The target is a T9SS type A sorting domain-containing protein from a Saprospiraceae bacterium.

Target sequence: MISFNSHQNFIKIEIFPNPAKENFVINVLDYNAEKMHLELFNLTGKRILIQRLFEGSNGIELGSVSSGVFVVKIFEQGRLVKSEKLIRL

Starting nanobody sequence: QVQLQESGGGLVQSGGSLRLSCAASRNINSLVTMGWYRQAPGNQRELVASITRHGEPNYVDSVKGRFTISRDIAENTVYLQMNSLNPEDTAVYYCKGLTARGRKADNYWGKGTQVTVSS

Every structure and binding change described here is a computational prediction, not an experimental observation.

Would the R103V variant bind better or worse than the starting design, our baseline? Neither; predicted binding is about the same. In the binder's CDR3 loop, R103 rests against target E14 and F16 and forms a salt bridge with E14. Valine keeps the packing without the charge, while binder G102 gains a backbone hydrogen bond to target N27. The salt bridge seems replaceable here.

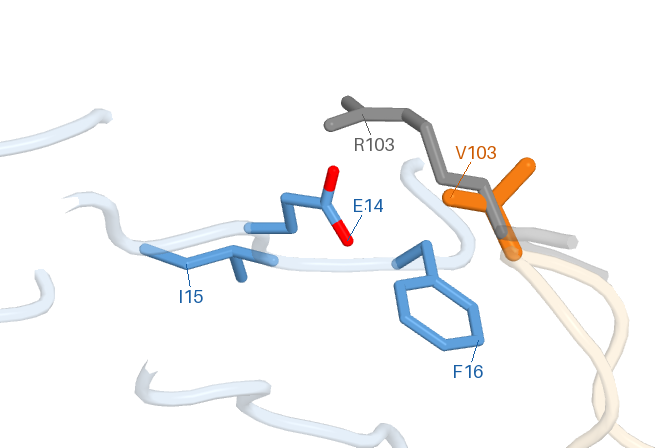
R103V beside target E14, I15 and F16, with the old side chain gray, the new one orange and target residues blue. Dashes in these pictures mark polar contacts in a single prediction; the text counts only contacts that most of the models share.

Does T52V/L98Y compromise binding? Yes, severely, according to the prediction. Binder T52 in CDR2 only grazes target Q51 and G59, while L98 in CDR3 lies against target N23 and V25. The variant cannot be placed reliably on the target, so there are no new contacts to explain the loss.

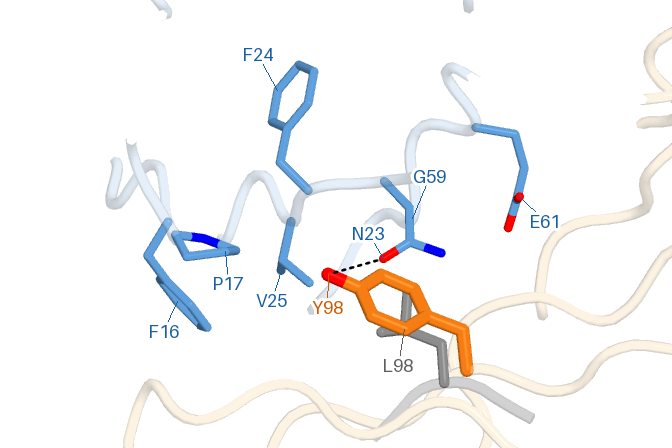
L98Y among target F16, N23, V25, G59 and E61.

Does the H54G variant bind more tightly than the baseline? No, it is predicted to bind less tightly. The CDR2 histidine leans on target F54, whereas glycine, lacking a side chain, makes no lasting contact. Covering that aromatic ring probably matters.

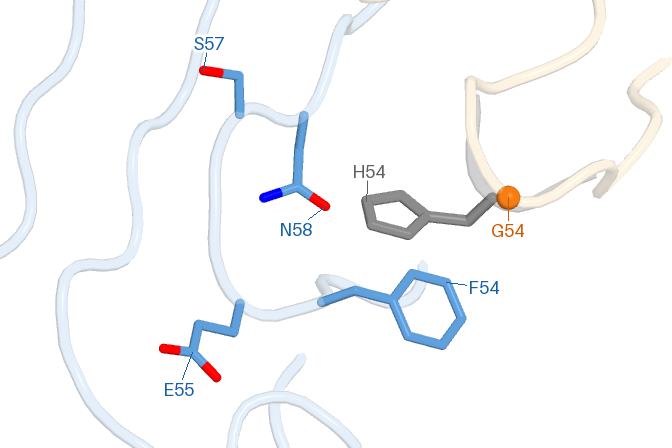
H54G near target F54, E55, S57 and N58.

Give me a call on L98V: keep, cut, or indifferent? Indifferent; modelled binding is flat, and leucine stays. The shorter valine retains target N23 but no longer reaches V25. Binder V32 also loses target N58, while binder K96 gains a hydrogen bond to target N23, which may offset the lost packing.

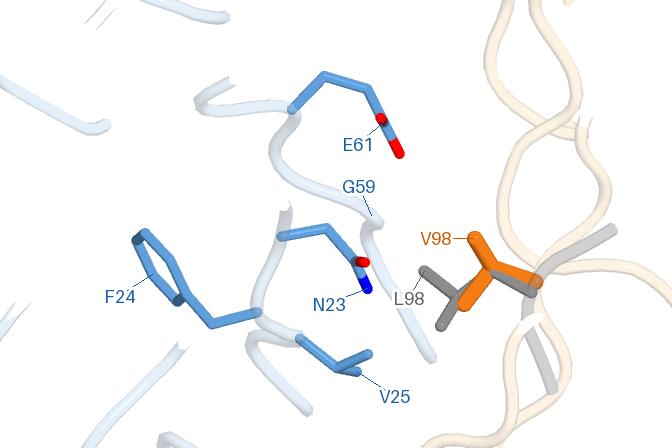
L98V facing target N23, V25, G59 and E61.

Does R53S/L98F reduce affinity? Yes, predicted affinity falls. Binder position 53 in CDR2 only skims the target with either side chain. Phenylalanine keeps leucine's contacts and adds target G59. Binder Y37 and N58 pick up target G63 and Q51 respectively, while binder R103 loses its packing against target E14. These mostly added contacts do not explain the decline.

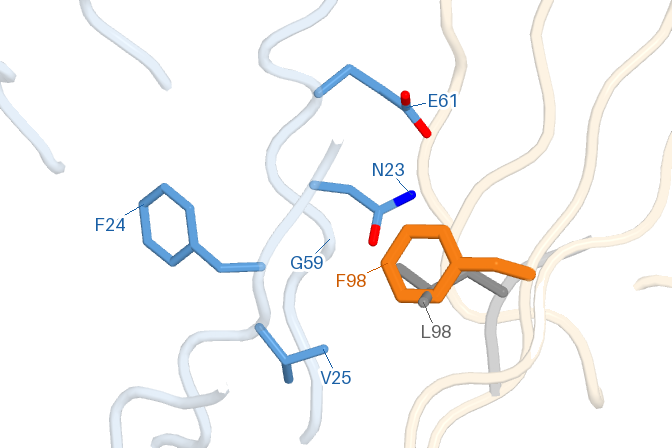
L98F facing target N23, V25, G59 and E61.

What's the verdict on T33K/A100S? Unfavorable: much weaker predicted binding, with no dependable bound arrangement. In the baseline, T33 in CDR1 sits against target E61, and A100 in CDR3 against target F16 and V25. Lysine might be too long for its site despite the attractive charge, or serine might suit the nonpolar patch poorly. We cannot separate the two.

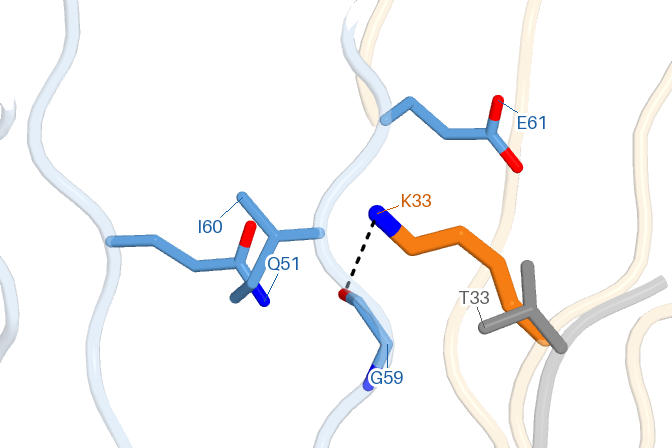
T33K near target Q51, G59, I60 and E61.

Would H54F bind better or worse than the baseline? About the same, by prediction. The binder's new phenylalanine meets target F54 just as histidine does, suggesting that this contact does not depend on histidine's polar nitrogens.

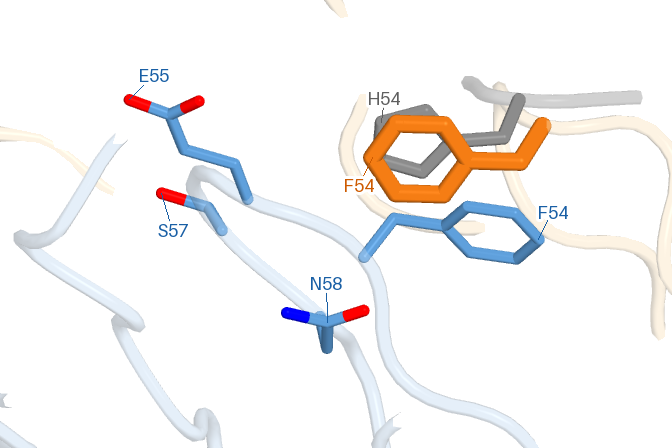
H54F beside target F54, E55, S57 and N58.

Does S50R/N107D compromise binding? Yes, computed binding weakens. At position 50 in CDR2, arginine preserves serine's contact with target E61 and adds a hydrogen bond to target Q51. At 107 in CDR3, aspartate preserves the hydrogen bond to target N23 but brings a negative charge close to target E22. Repulsion is a plausible cause, although the bulky arginine could contribute.

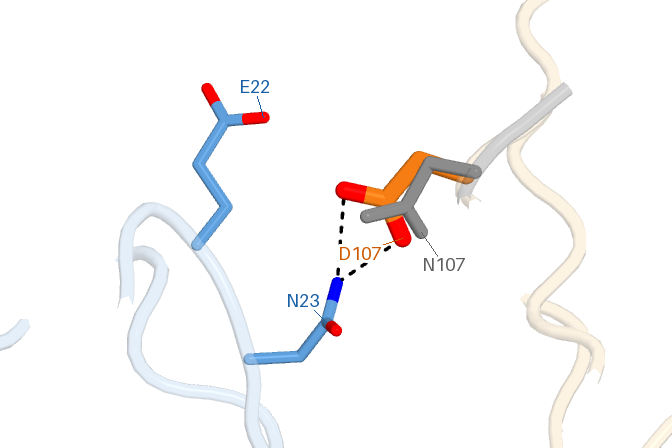
N107D beside target E22 and N23.

Does the R103K variant hold the target more tightly? No, just as tightly in the prediction. Lysine reproduces both the salt bridge to target E14 and the packing against E14 and F16, as we might expect from another long, positive side chain.

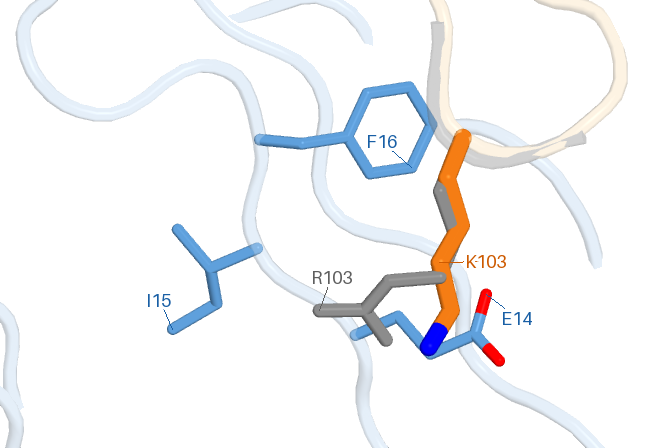
R103K alongside target E14, I15 and F16.

Your call on H54M: keep, cut, or indifferent? Indifferent; predicted binding holds level, and the starting design remains our baseline. Methionine takes over histidine's contact with target F54. Apparently a flexible nonpolar chain covers it as well as a ring does.

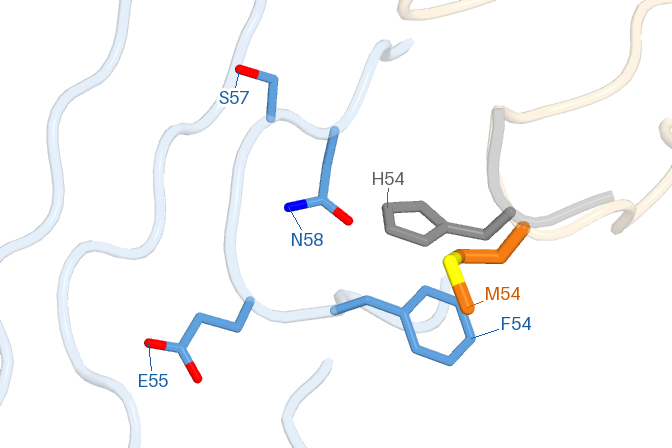
H54M beside target F54, E55, S57 and N58.

Does L98E/N107D reduce affinity? Yes, the predicted drop is large, and no reliable complex emerges. We can reason only from the old contacts: glutamate replaces a leucine lying against target N23 and V25, and aspartate replaces a hydrogen-bond partner of N23. Extra negative charge near target E22 and E61 is probably unwelcome.

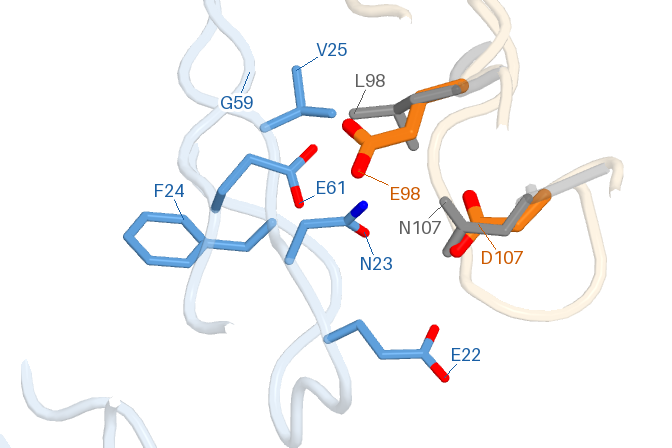
L98E/N107D laid onto the earlier design's pose, near target E22, N23, V25 and E61.

What's the verdict on T33S? Favorable: stronger predicted binding, so this variant becomes the baseline. Threonine presses against target E61, while serine only brushes target G59 and E61. Less contact does not obviously explain a gain. Perhaps dropping the methyl group while keeping the hydroxyl eases crowding around the glutamate.

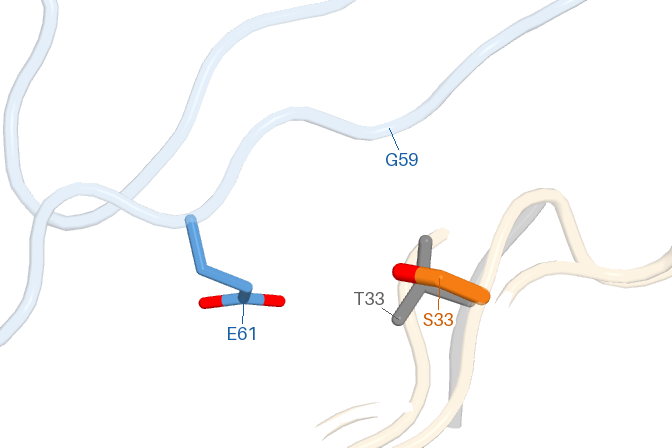
T33S next to target G59 and E61.

Would the L98W/A105I variant bind the target better or worse than this new baseline? Better, the prediction says, and both substitutions join T33S in the baseline. Tryptophan retains target N23 and V25, extends to G59 and E61, and hydrogen-bonds to E61. Its broad ring and NH donor seem well suited to this partly nonpolar, partly acidic surface. In CDR3, position 105 trades target F16 for P17. Binder E56 gains packing against target R52, while binder V32 loses target S57 and N58, and binder A100 loses target F16. The credit belongs to the pair.

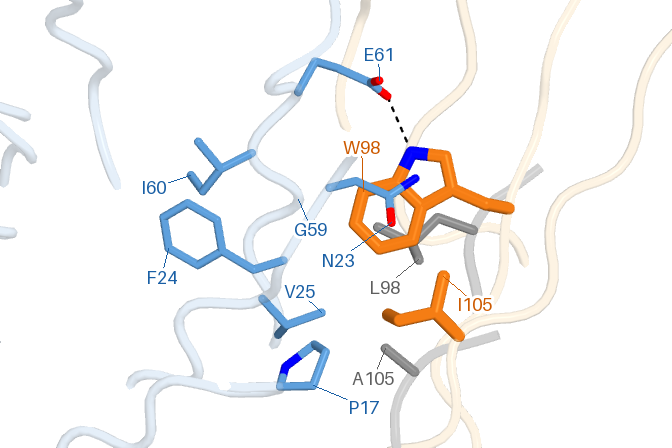
L98W/A105I among target P17, N23, V25, G59 and E61.

Does H54G/W98L compromise binding relative to this baseline? Yes, by a wide predicted margin. Glycine gives up histidine's packing against target F54 and its hydrogen bond to the backbone of target E55. Leucine keeps only target N23 from tryptophan's footprint. Binder V32 settles against target S57 and G59, with a backbone hydrogen bond to G59, but this apparently cannot compensate.

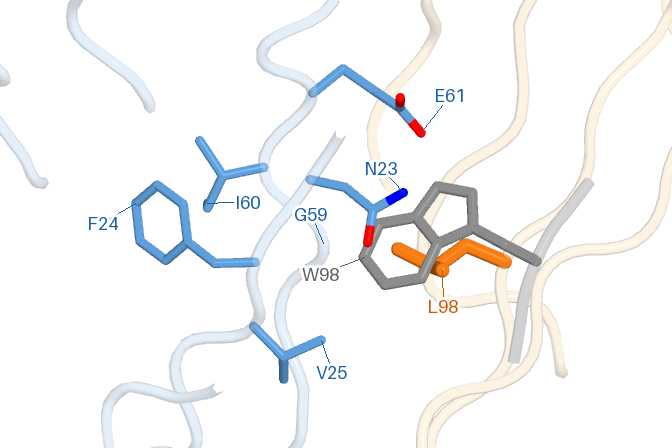
W98L facing target N23, V25, G59 and E61.

Does the R103L/I105T variant bind more tightly? No, less tightly, as modelled. Leucine stays on target F16 but forfeits the salt bridge to E14. Threonine exchanges packing against target P17 for a hydrogen bond to N23, and binder A100 regains target F16. Since R103V tolerates losing the bridge, the P17 contact is a reasonable suspect, though neither substitution is tested alone.

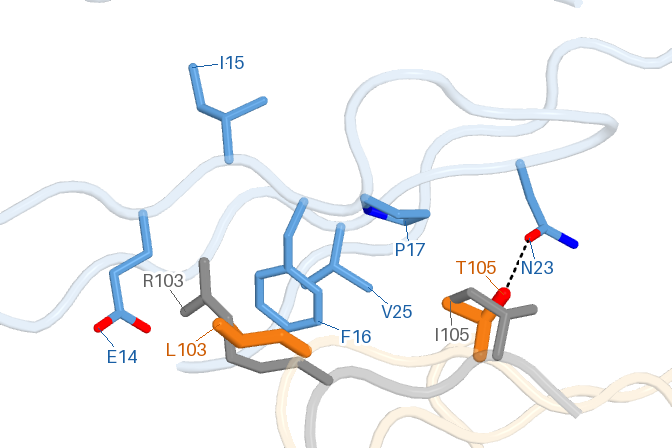
R103L/I105T near target E14, F16, P17 and N23.

Keep, cut, or indifferent on G55D? Indifferent; computed binding is flat, and glycine stays. Neither residue at this CDR2 position makes sustained contact with the target, which probably explains why the added charge is tolerated.

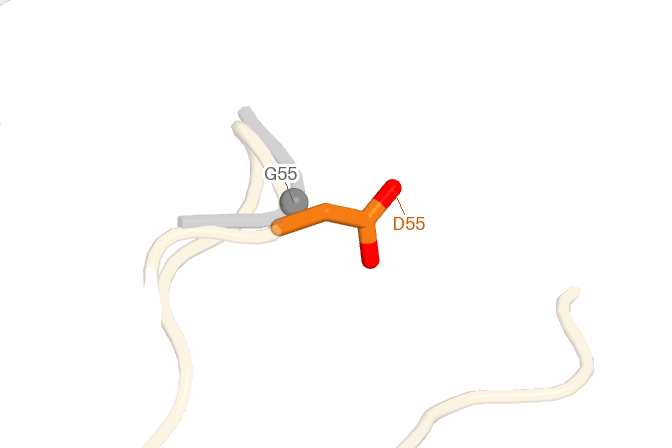
G55D, with no target residue close enough to be drawn.

Does R53S reduce affinity? No, predicted affinity is about level, and the baseline stands. Arginine and serine both just graze target S57. This points toward phenylalanine as the trouble in R53S/L98F, although the baseline has since changed.

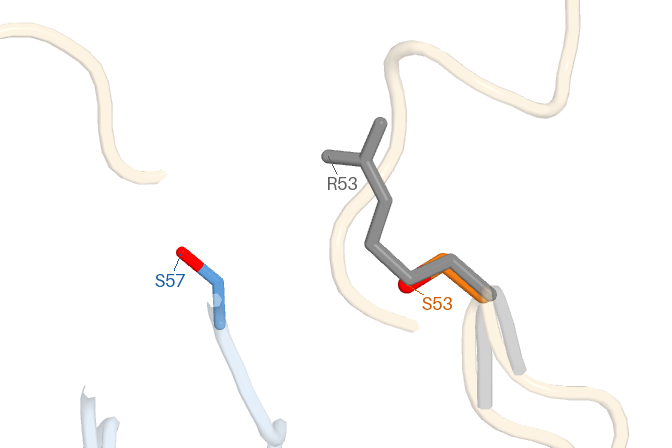
R53S near target S57.

What's the verdict on R103I/N107Y? Unfavorable: far weaker predicted binding. Isoleucine loses the salt bridge to target E14 and scarcely reaches F16. Tyrosine lies against target N23 and keeps that hydrogen bond, but loses the one asparagine makes to target E22. New hydrogen bonds from binder E56 to the target R52 backbone and from binder K96 to target N23 seem unable to repay the combined CDR3 losses.

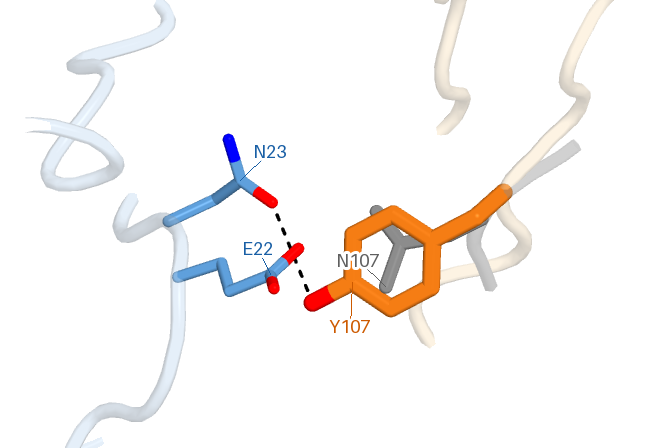
N107Y beside target E22 and N23.

Would W98L/N107L bind better or worse than the baseline? Much worse, by prediction. Binder L98 holds only target N23, surrendering V25, G59 and E61, and binder L107 cannot make asparagine's hydrogen bonds to target E22 and N23. Binder H54 also loses its bond to the target E55 backbone. Binder V32, A100 and I105 gain target S57, V25 and F16 respectively, but that packing appears a poor exchange.

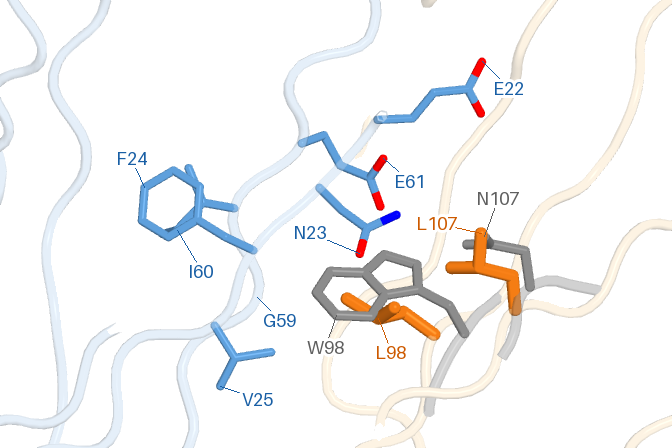
W98L/N107L among target E22, N23, V25, G59 and E61.

The best design overall is T33S/L98W/A105I, predicted to bind far better than the start, with a confidently modelled interface.

Final sequence: QVQLQESGGGLVQSGGSLRLSCAASRNINSLVSMGWYRQAPGNQRELVASITRHGEPNYVDSVKGRFTISRDIAENTVYLQMNSLNPEDTAVYYCKGWTARGRKIDNYWGKGTQVTVSS

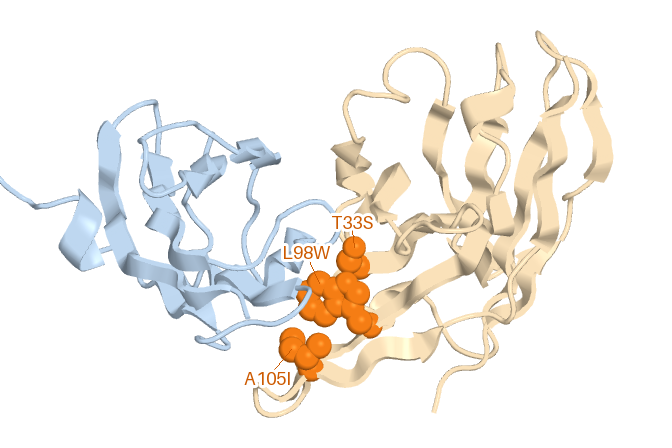
The final complex, with the target pale blue, the binder pale orange and the T33S, L98W and A105I side chains as orange spheres.

So what does this target want from a binder? The predictions favor surrounding target E61, on a strand, with complementary partners: hydrogen bonds from binder S33, framework Y37 and W98, a salt bridge from K96, and packing from S50. They prefer a small serine at 33 and, as a pair, tryptophan at 98 spanning target N23, V25, G59 and E61 with isoleucine at 105 against target P17.

Around that center, they favor a side chain at binder 54 large enough to cover target F54, with histidine, phenylalanine and methionine comparable in the starting design. A neutral asparagine at binder 107 suits target E22 and N23. At binder 103, packing against target E14 and F16 seems more important than charge. Binder E56 pairs with target R52, while binder N58 and L47 rest on target Q51 and G63, though these positions go untested. Binder 53 and 55 tolerate the single substitutions tried.

The predictions argue against glycine at binder 54. On the less certain evidence of paired substitutions, they also discourage lysine at 33, acidic residues at 98 or 107, leucine or tyrosine at 107, and a return to leucine at 98. Nor does just any aromatic ring appear to serve at 98, since the variants carrying phenylalanine or tyrosine there both lose predicted affinity.